Mutations at the interface of a nanobody and a PaaI family thioesterase

The target is a PaaI family thioesterase from Ignisphaera aggregans: MSSDANSVIPPAMRNLLKIRDYREQHREKCISITLDVDPDVIDVRGNIHGSFIVLATIVAAENAAKMSIHEDEFLVAVNHSVNFLKQPETLSEIEISSCVSNRTDRLIYVTTTMSSLDTDIANSITIFIAEKFS

The starting binder is a nanobody (VHH) of 120 residues: QLQLVESGGGLVQPGGSLRLSCAASGFLIIFYAMAWVRQPHGKGLEYIAQIFPDPDYKYYSDSVKGRFTISRDNAKNTLYLQMNSLKPEDTAMYYCAKSKPIEPGKITYKGQGTQVTVSS

The predicted pose of the binder on its target:
């Protein structure tokens, strides 16, 4: 387990996003997050709440996008579009992969996938603006 | 249902070229890293090329670097492998695969394959 895995999650959200593993591929601007399944994000039917899917995918996307900004920039999310695909029949650990697919000027595009074992749960496209401090 | 269907294989003489295609259905490749792997007869899988969601980032094994080119057409949901300067050692079943960008040797789904035979 990376010693700074929890540092990628805002403190207010750490009870919902229980990171087991976090990995980066800096050159290709990709990250991977492995989460433990928390009963609080599971509904009475055994399905993952859609709101958790939205939260987890945008948090992962932001961490990938951070690899595309300069020291004098910060990120502002301006769009997060999620495709809800399939609920897994057997819920295991959740894996989220996010990659920057393009940066044009100050717009950063991130694609994200969420899966459990061999089931694709969701994917998303997130658009950030890289804003300057000052 | 997810499907990856490879095509373009065949018999070719050494020094020749082939272009493999992989049509994906049931998912959109734009969200995923994609890869080509091959399996020579009686041997294990060899991970030969990967392309990232940003297509400017590509990986090649040393055995094919400089001779093979991976590409993707997200609008057609199709992955390609251009193979030039083919050698008898390239004879194998070639598979298109959905891969993990952080773990390049990790394949989450692969197709049925297309046979490439390089022989005099």
């Amino acid at each position: 387990m990376s010693s700074d895995a929890n540092s990628v999650i805002p403190p207010a959200m750490r009870n919902l996003l229980k990171i087991r593993d976090y990995r980066e591929q800096h050159r290709e601007k990709c990250i991977s997050i492995t989460l433990d399944v928390d009963p609080d994000v599971i509904d009475v039917r055994g399905n993952i709440h859609g709101s958790f899917i939205v939260l987890a995918t945008i948090v992962a996307a932001e961490n990938a996008a951070k690899m595309s900004i300069h020291e004098d920039e910060f990120l502002v999310a301006v769009n997060h579009s999620v495709n809800f695909l399939k609920q897994p029949e057997t819920l295991s650990e959740i894996e989220i992969s996010s990659c920057v697919s393009n940066r044009t000027d100050r717009l950063i595009y991130v694609t994200t996938t969420m899966s459990s074992l061999d089931t694709d749960i969701a994917n998303s496209i997130t658009i950030f603006i890289a804003e300057k401090f000052s | 249902q997810l499907q990856l269907v490879e095509s373009g294989g065949g018999l070719v003489q050494p020094g020749g070229s082939l272009r493999l295609s992989c049509a994906a259905s049931g998912f959109l490749i734009i969200f995923y890293a994609m890869a080509w792997v091959r399996q020579p007869h009686g041997k294990g899988l060899e991970y030969i090329a990967q392309i990232f969601p940003d297509p400017d980032y590509k990986y090649y094994s040393d055995s094919v670097k400089g001779r093979f080119t991976i590409s993707r057409d997200n609008a057609k949901n199709t992955l390609y492998l251009q193979m030039n300067s083919l050698k008898p050692e390239d004879t194998a079943m070639y598979y298109c695969a959905k891969s993990k960008p952080i773990e390049p040797g990790k394949i989450t789904y692969k197709g049925q394959g297309t046979q490439v035979t390089v022989s005099s």

The site consists mostly of β-strands. Small target residues such as C30, C99, T111 and T113 lie among charged ones, including R23, R27, E28, E95 and D120. The nanobody meets this surface with its three binding loops, CDR1, CDR2 and CDR3. Numbering is sequential along each chain and follows no antibody scheme.

All structures here are predictions, and every outcome is computed from them rather than measured. Each mutant is made from, and compared with, the best nanobody so far, called the incumbent.

1. Y32D+K100H alters two polar contacts. In CDR1, Y32 rests against target T113 and D120 and hydrogen-bonds to D120, while K100 in CDR3 forms a salt bridge with target E95. Predicted affinity is far lower, and the mutant cannot be placed reliably on the target. An aspartate near D120 probably causes repulsion, and a mostly neutral histidine would replace the lysine's charge poorly, but the two effects are not separated.

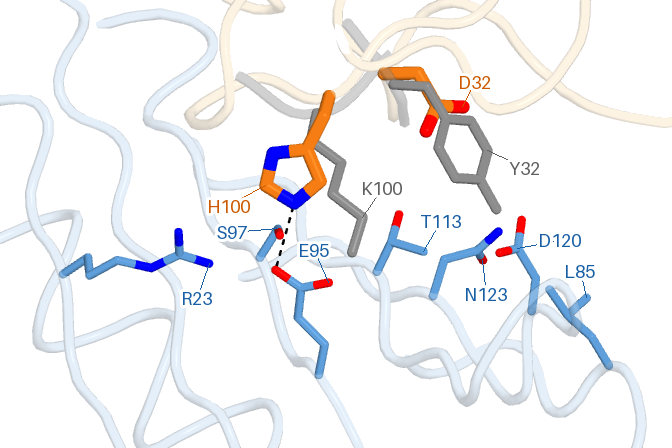
Y32D+K100H near target E95, T113 and D120, with old side chains in gray, new ones in orange and target residues in blue. Each close-up shows one of several predicted models, with close polar atoms joined by dashes; a bond that most other predictions lack is treated as absent in the text.

2. L28Q+Y32N+I102F changes L28, which has no consistent partner, Y32, which contacts target T113 and D120, and I102 of CDR3, which nestles against target R23, E24, Q25, C30, I31 and S32. Predicted affinity is essentially unchanged, so the start remains the incumbent. Q28 stays free, N32 only grazes T113, and F102 covers the same patch as isoleucine. The backbone of binder F31 gains a hydrogen bond to T113, while binder K100 and P101 lose some packing and E103 loses its salt bridge to target R23. Gains and losses may be cancelling.

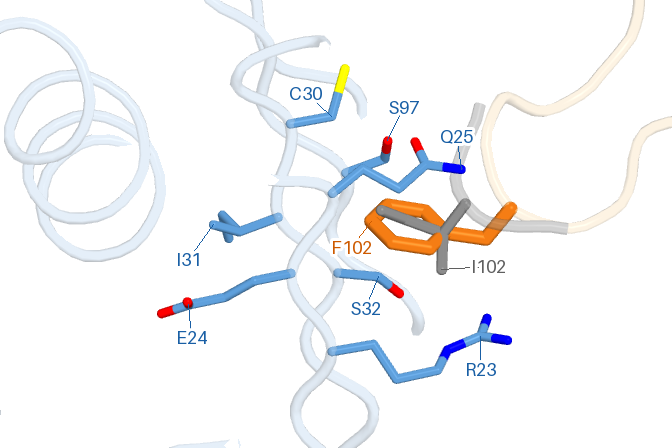
I102F beside target R23, Q25, C30 and S32.

3. D54Y+Y57F modifies CDR2, where D54 touches target S101 and Y57 lies against target R27 and E28, hydrogen-bonding to the R27 backbone. The pair is predicted to diminish binding sharply. No dependable model of the complex emerges, so the cause is open: added bulk or lost charge at position 54, or the missing hydroxyl at 57.

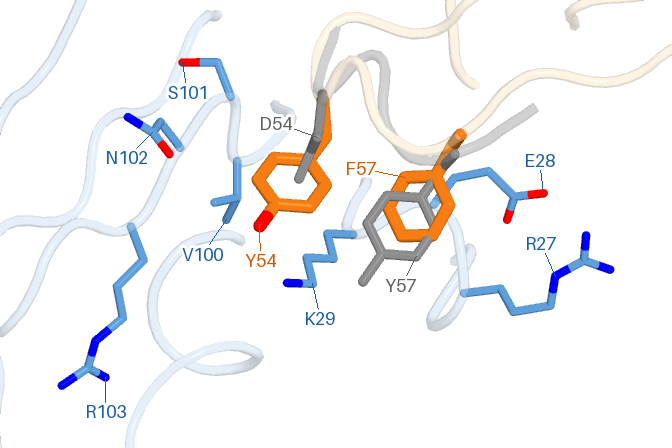
D54Y+Y57F near target R27, E28 and S101.

4. Y57Q+I102D replaces the ring lying on target R27 and E28 and the isoleucine in the patch around target Q25 and C30. Predicted affinity is lower, and the binding geometry is uncertain. Glutamine lacks the flat packing surface of a ring, and aspartate would probably pay to shed water in a closely packed position near target E24.

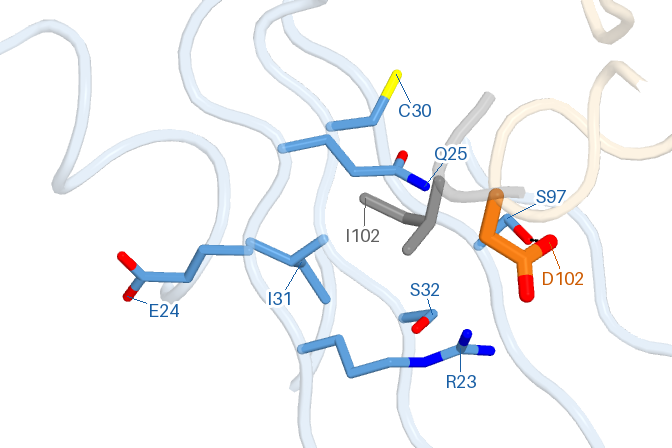
I102D with target R23, E24, Q25 and C30.

5. Y57F+I102M changes the same two residues, which face target R27 and E28 and the Q25/C30 patch, respectively. It is predicted to boost binding and becomes the incumbent. F57 keeps the packing without the hydrogen bond, M102 keeps all of isoleucine's partners, and binder Y32 gains a hydrogen bond to target N123. Flexible methionine may fit the patch better, although neither mutation is tested alone. Since F57 is tolerated here, D54Y is the likelier source of the loss in mutant 3.

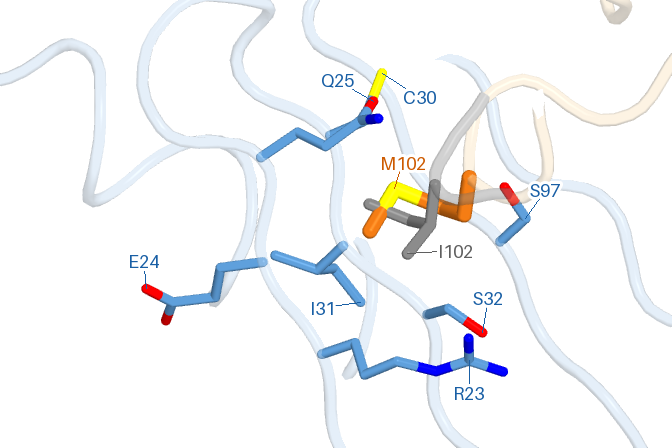
I102M among target R23, Q25, C30 and I31.

6. F31V shrinks a CDR1 residue whose ring lies across target T111, N123, S124 and I125. This single mutation is predicted to diminish binding greatly, and it leaves no trustworthy placement for the nanobody. Valine is also hydrophobic, but is probably too short to span these neighbouring strands.

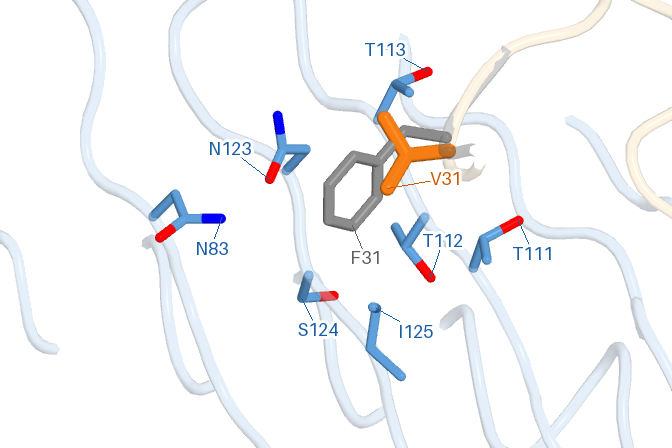
F31V facing target T111, N123, S124 and I125.

7. P53E replaces the CDR2 proline that sits against target C99. Predicted affinity is lower. E53 still reaches C99, but the adjacent binder residue F52 loses contact with target C30. Proline restricts the backbone and may hold its neighbour in place, and a carboxylate is probably a poor partner for a largely nonpolar cysteine.

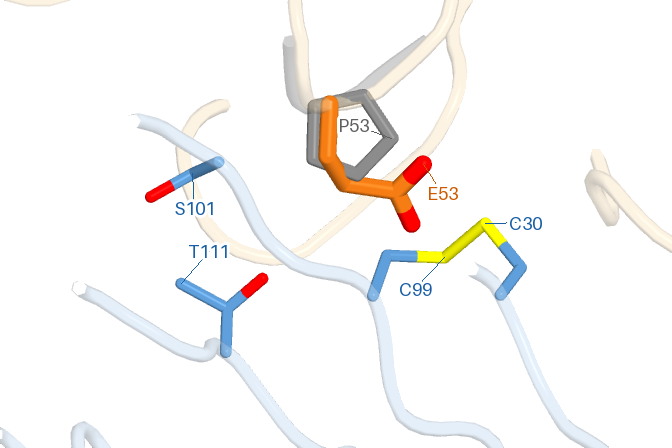
P53E next to target C30 and C99.

8. F31I exchanges the ring covering target T111, N123, S124 and I125 for a branched aliphatic chain. The mutation is predicted to diminish binding. I31 still touches N123 and I125 and makes a backbone hydrogen bond with T111, but packing against T111 and S124 is gone, as is the hydrogen bond from binder Y32 to target D120. Isoleucine appears to replace more of the ring than valine does, though not enough.

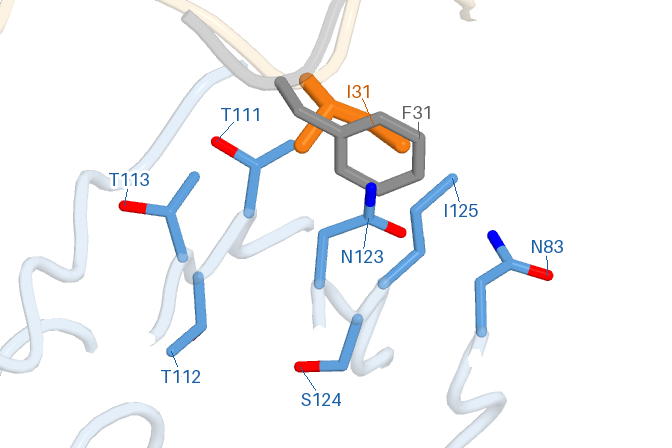
F31I with target T111, N123 and I125.

9. I30V removes a carbon from a CDR1 residue that only brushes target T111. Predicted affinity is about the same, and the mutation is not kept. V30 makes the same glancing contact, which suggests that the extra carbon contributes little at this edge of the interface.

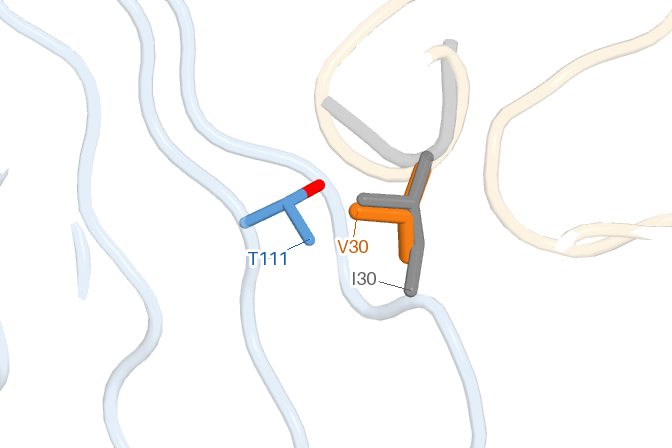
I30V beside target T111.

10. Y32L replaces the tyrosine that lies against target T113 and D120 and, in the incumbent, hydrogen-bonds to D120 and N123. Predicted affinity is lower. L32 retains only a faint contact with T113. The position seems to use both parts of tyrosine, the ring for packing and the hydroxyl for polar partners, so the neutral outcome with N32 in mutant 2 may reflect compensation elsewhere.

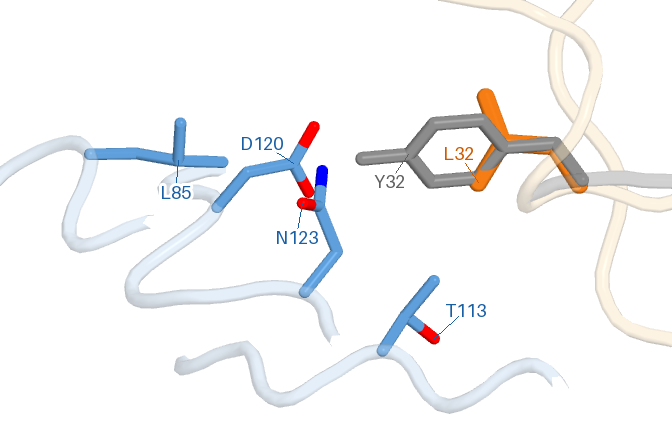
Y32L near target T113, D120 and N123.

11. I30L+F31R+Y59R alters the marginal contact of I30 with target T111, the F31 ring lying over target T111 and I125, and Y59, which touches and hydrogen-bonds to target E28. Together they are predicted to diminish binding severely, with no reliable complex to inspect. Arginine at 59 could in principle pair with E28, but no net benefit appears. Given mutants 6 and 8, losing F31 probably accounts for much of the drop.

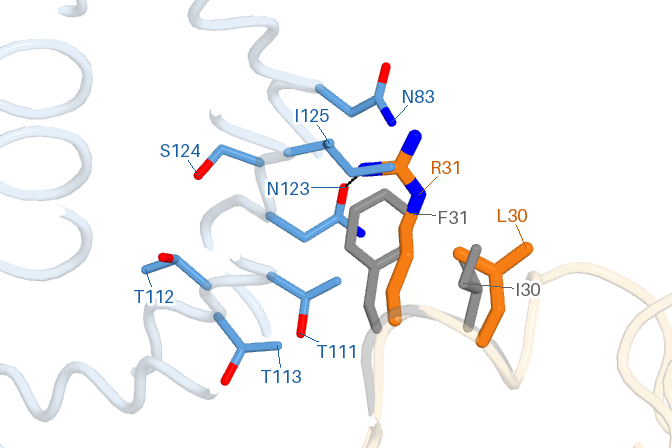
I30L+F31R opposite target T111, N123 and I125.

12. F31S puts a small polar residue in place of the ring that contacts target T111, N123, S124 and I125. Predicted affinity is lower, and binder S31 reaches only N123. Lost coverage is again the likely cause. Serine fares less badly than the larger valine, however, so size alone does not set the order, and the contacts do not explain the difference.

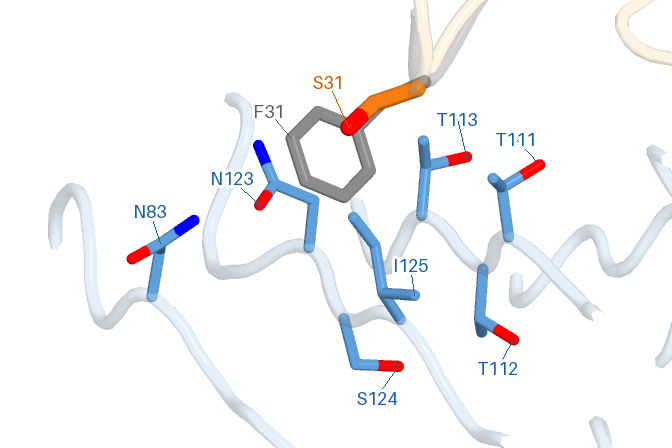
F31S alongside target T111, N123, S124 and I125.

13. M102F introduces a ring where methionine contacts target R23, E24, Q25, C30, I31 and S32. Predicted affinity is higher, and the new incumbent carries F57 and F102. The ring has the same partners, and the gain comes despite loss of the salt bridge between binder E103 and target R23. A broad, rigid side chain probably fills the patch better and gives up less freedom on binding. This supports the idea that F102 offsets Y32N in mutant 2.

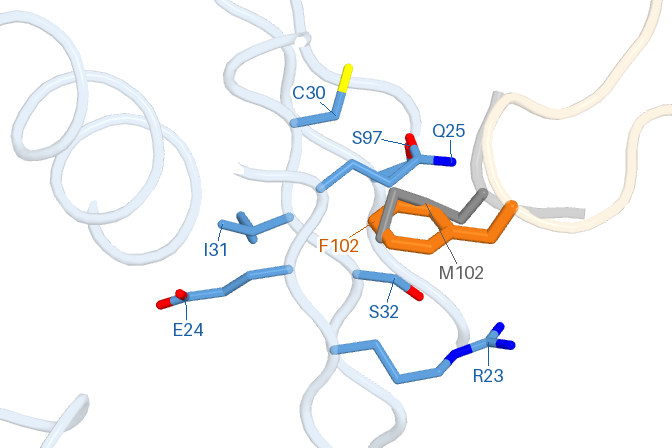
M102F among target R23, Q25, C30 and S32.

14. F102M+K106R returns methionine to the target's Q25/C30 patch and replaces a CDR3 lysine that forms a salt bridge with target D118. Predicted affinity holds roughly level, and the incumbent stays. R106 pairs with both target E95 and D118. Binder E103 regains target R23, K100 hydrogen-bonds to target S115 and T108 touches D118, while P101 loses a backbone hydrogen bond with target Q25. Because methionine alone is less favourable than phenylalanine, the arginine plausibly makes up the difference.

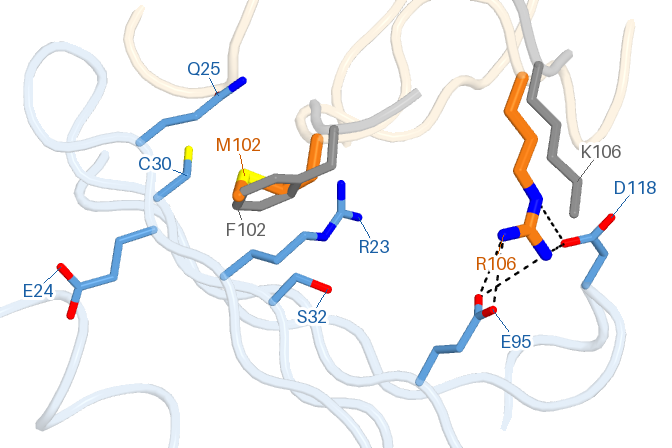
F102M+K106R with target R23, Q25, C30, E95 and D118.

15. F31S+D54F+Y59R changes the ring over target T111 and I125, the aspartate against target S101 and the tyrosine bonded to target E28. Predicted affinity is much lower, and the mutant finds no well-defined position on the target. F31S is already unfavourable alone. An aromatic residue at 54 and arginine at 59 each appear in another large loss and may add to this one, but neither is isolated.

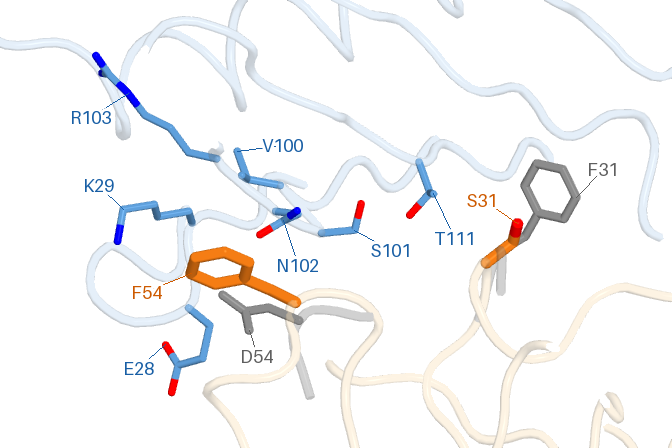
F31S+D54F near target E28, S101 and T111, with the mutant laid onto the earlier design's pose.

16. L28Q+F52Y+K106H touches all three loops. L28 has no regular contact, F52 lies against target Q25, E28 and C30, and K106 pairs with target D118. The combination is predicted to boost binding, and all three mutations pass to the new incumbent. Y52 keeps its packing and adds a hydrogen bond to Q25, H106 trades the salt bridge for a hydrogen bond to D118, and Q28 skims target N83. Binder P101 loses its packing against target C30 and C99. The added hydroxyl at 52 is a plausible contributor, but the gain belongs to the set.

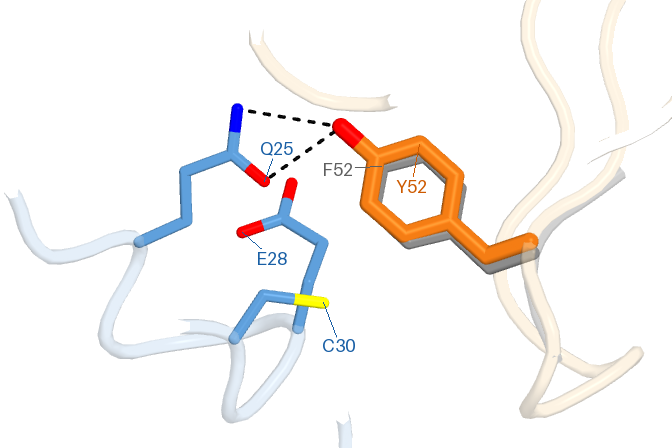
F52Y beside target Q25, E28 and C30.

17. I30V+Y52F+F102M shortens a residue that grazes target T111 and I125, removes the hydroxyl bonded to target Q25, and replaces the ring in the Q25/C30 patch. Predicted affinity is lower. F52 still touches target E28 and C30 but leaves Q25, and binder P101 loses its backbone hydrogen bond with Q25 while regaining target C99. M102 keeps the ring's partners, and V30 brushes only T111. Since I30V is neutral in mutant 9, the loss probably comes from positions 52 and 102.

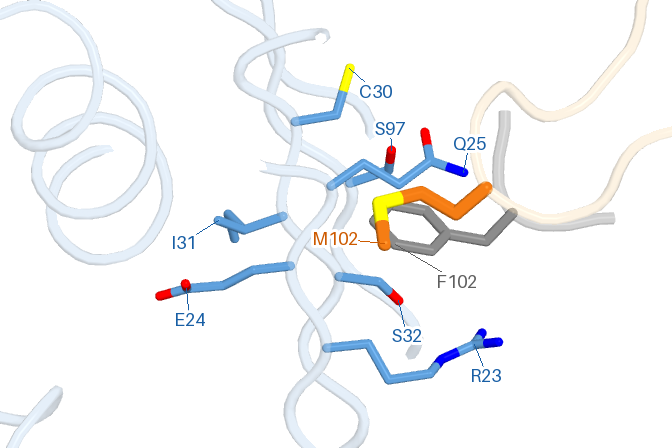
F102M facing target R23, Q25, C30 and I31.

18. I30L+F102Y reshapes the residue lightly touching target T111 and I125 and adds a hydroxyl to the ring in the Q25/C30 patch. The pair is predicted to diminish binding. L30 settles against I125, and Y102 keeps all of phenylalanine's partners. The backbone hydrogen bond with target Q25 shifts from binder P101 to Y102, and P101 now touches target S97. These contacts do not explain the loss. Burying the hydroxyl may be costly, but leucine could also be responsible.

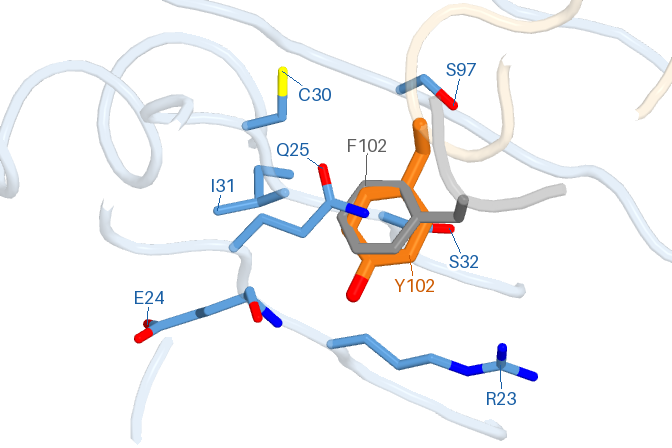
F102Y with target R23, Q25, C30, S32 and S97.

The best design overall is mutant 16, which differs from the start by L28Q+F52Y+Y57F+I102F+K106H: QLQLVESGGGLVQPGGSLRLSCAASGFQIIFYAMAWVRQPHGKGLEYIAQIYPDPDFKYYSDSVKGRFTISRDNAKNTLYLQMNSLKPEDTAMYYCAKSKPFEPGHITYKGQGTQVTVSS

Its predicted affinity is far higher than that of the starting nanobody, although the interface is modelled with only moderate confidence.

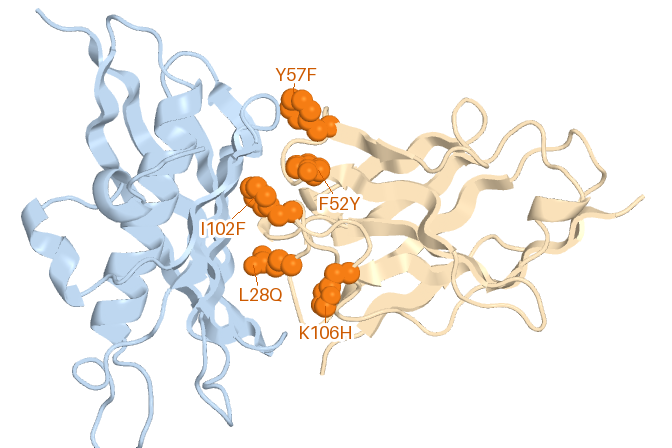
The whole final complex, with the target in pale blue, the binder in pale orange and side chains that differ from the start as orange spheres.

The predictions favour a binder that lays aromatic side chains across this target's strands. Position 31 does best with phenylalanine over target T111, N123, S124 and I125, and position 32 with tyrosine, whose hydroxyl reaches target D120 and N123. Position 102 prefers phenylalanine to methionine in the Q25/C30 patch. The best design also has Y52 bonded to target Q25 and Y59 to target E28, whereas a plain ring suffices at 57. Around these rings, binder P53 rests on target C99, K98 pairs with target D120, and K100 with target E95 and D118. Position 106 accepts basic or hydrogen-bonding side chains that reach D118.

The predictions argue against smaller side chains at 31, leucine at 32 and glutamate at 53. On the weaker evidence of combined mutations, they also disfavour aspartate at 32 or 102, aromatic residues at 54, arginine at 31 or 59, and tyrosine at 102. Peripheral positions leave more freedom, with glutamine tolerated at 28 and valine at 30.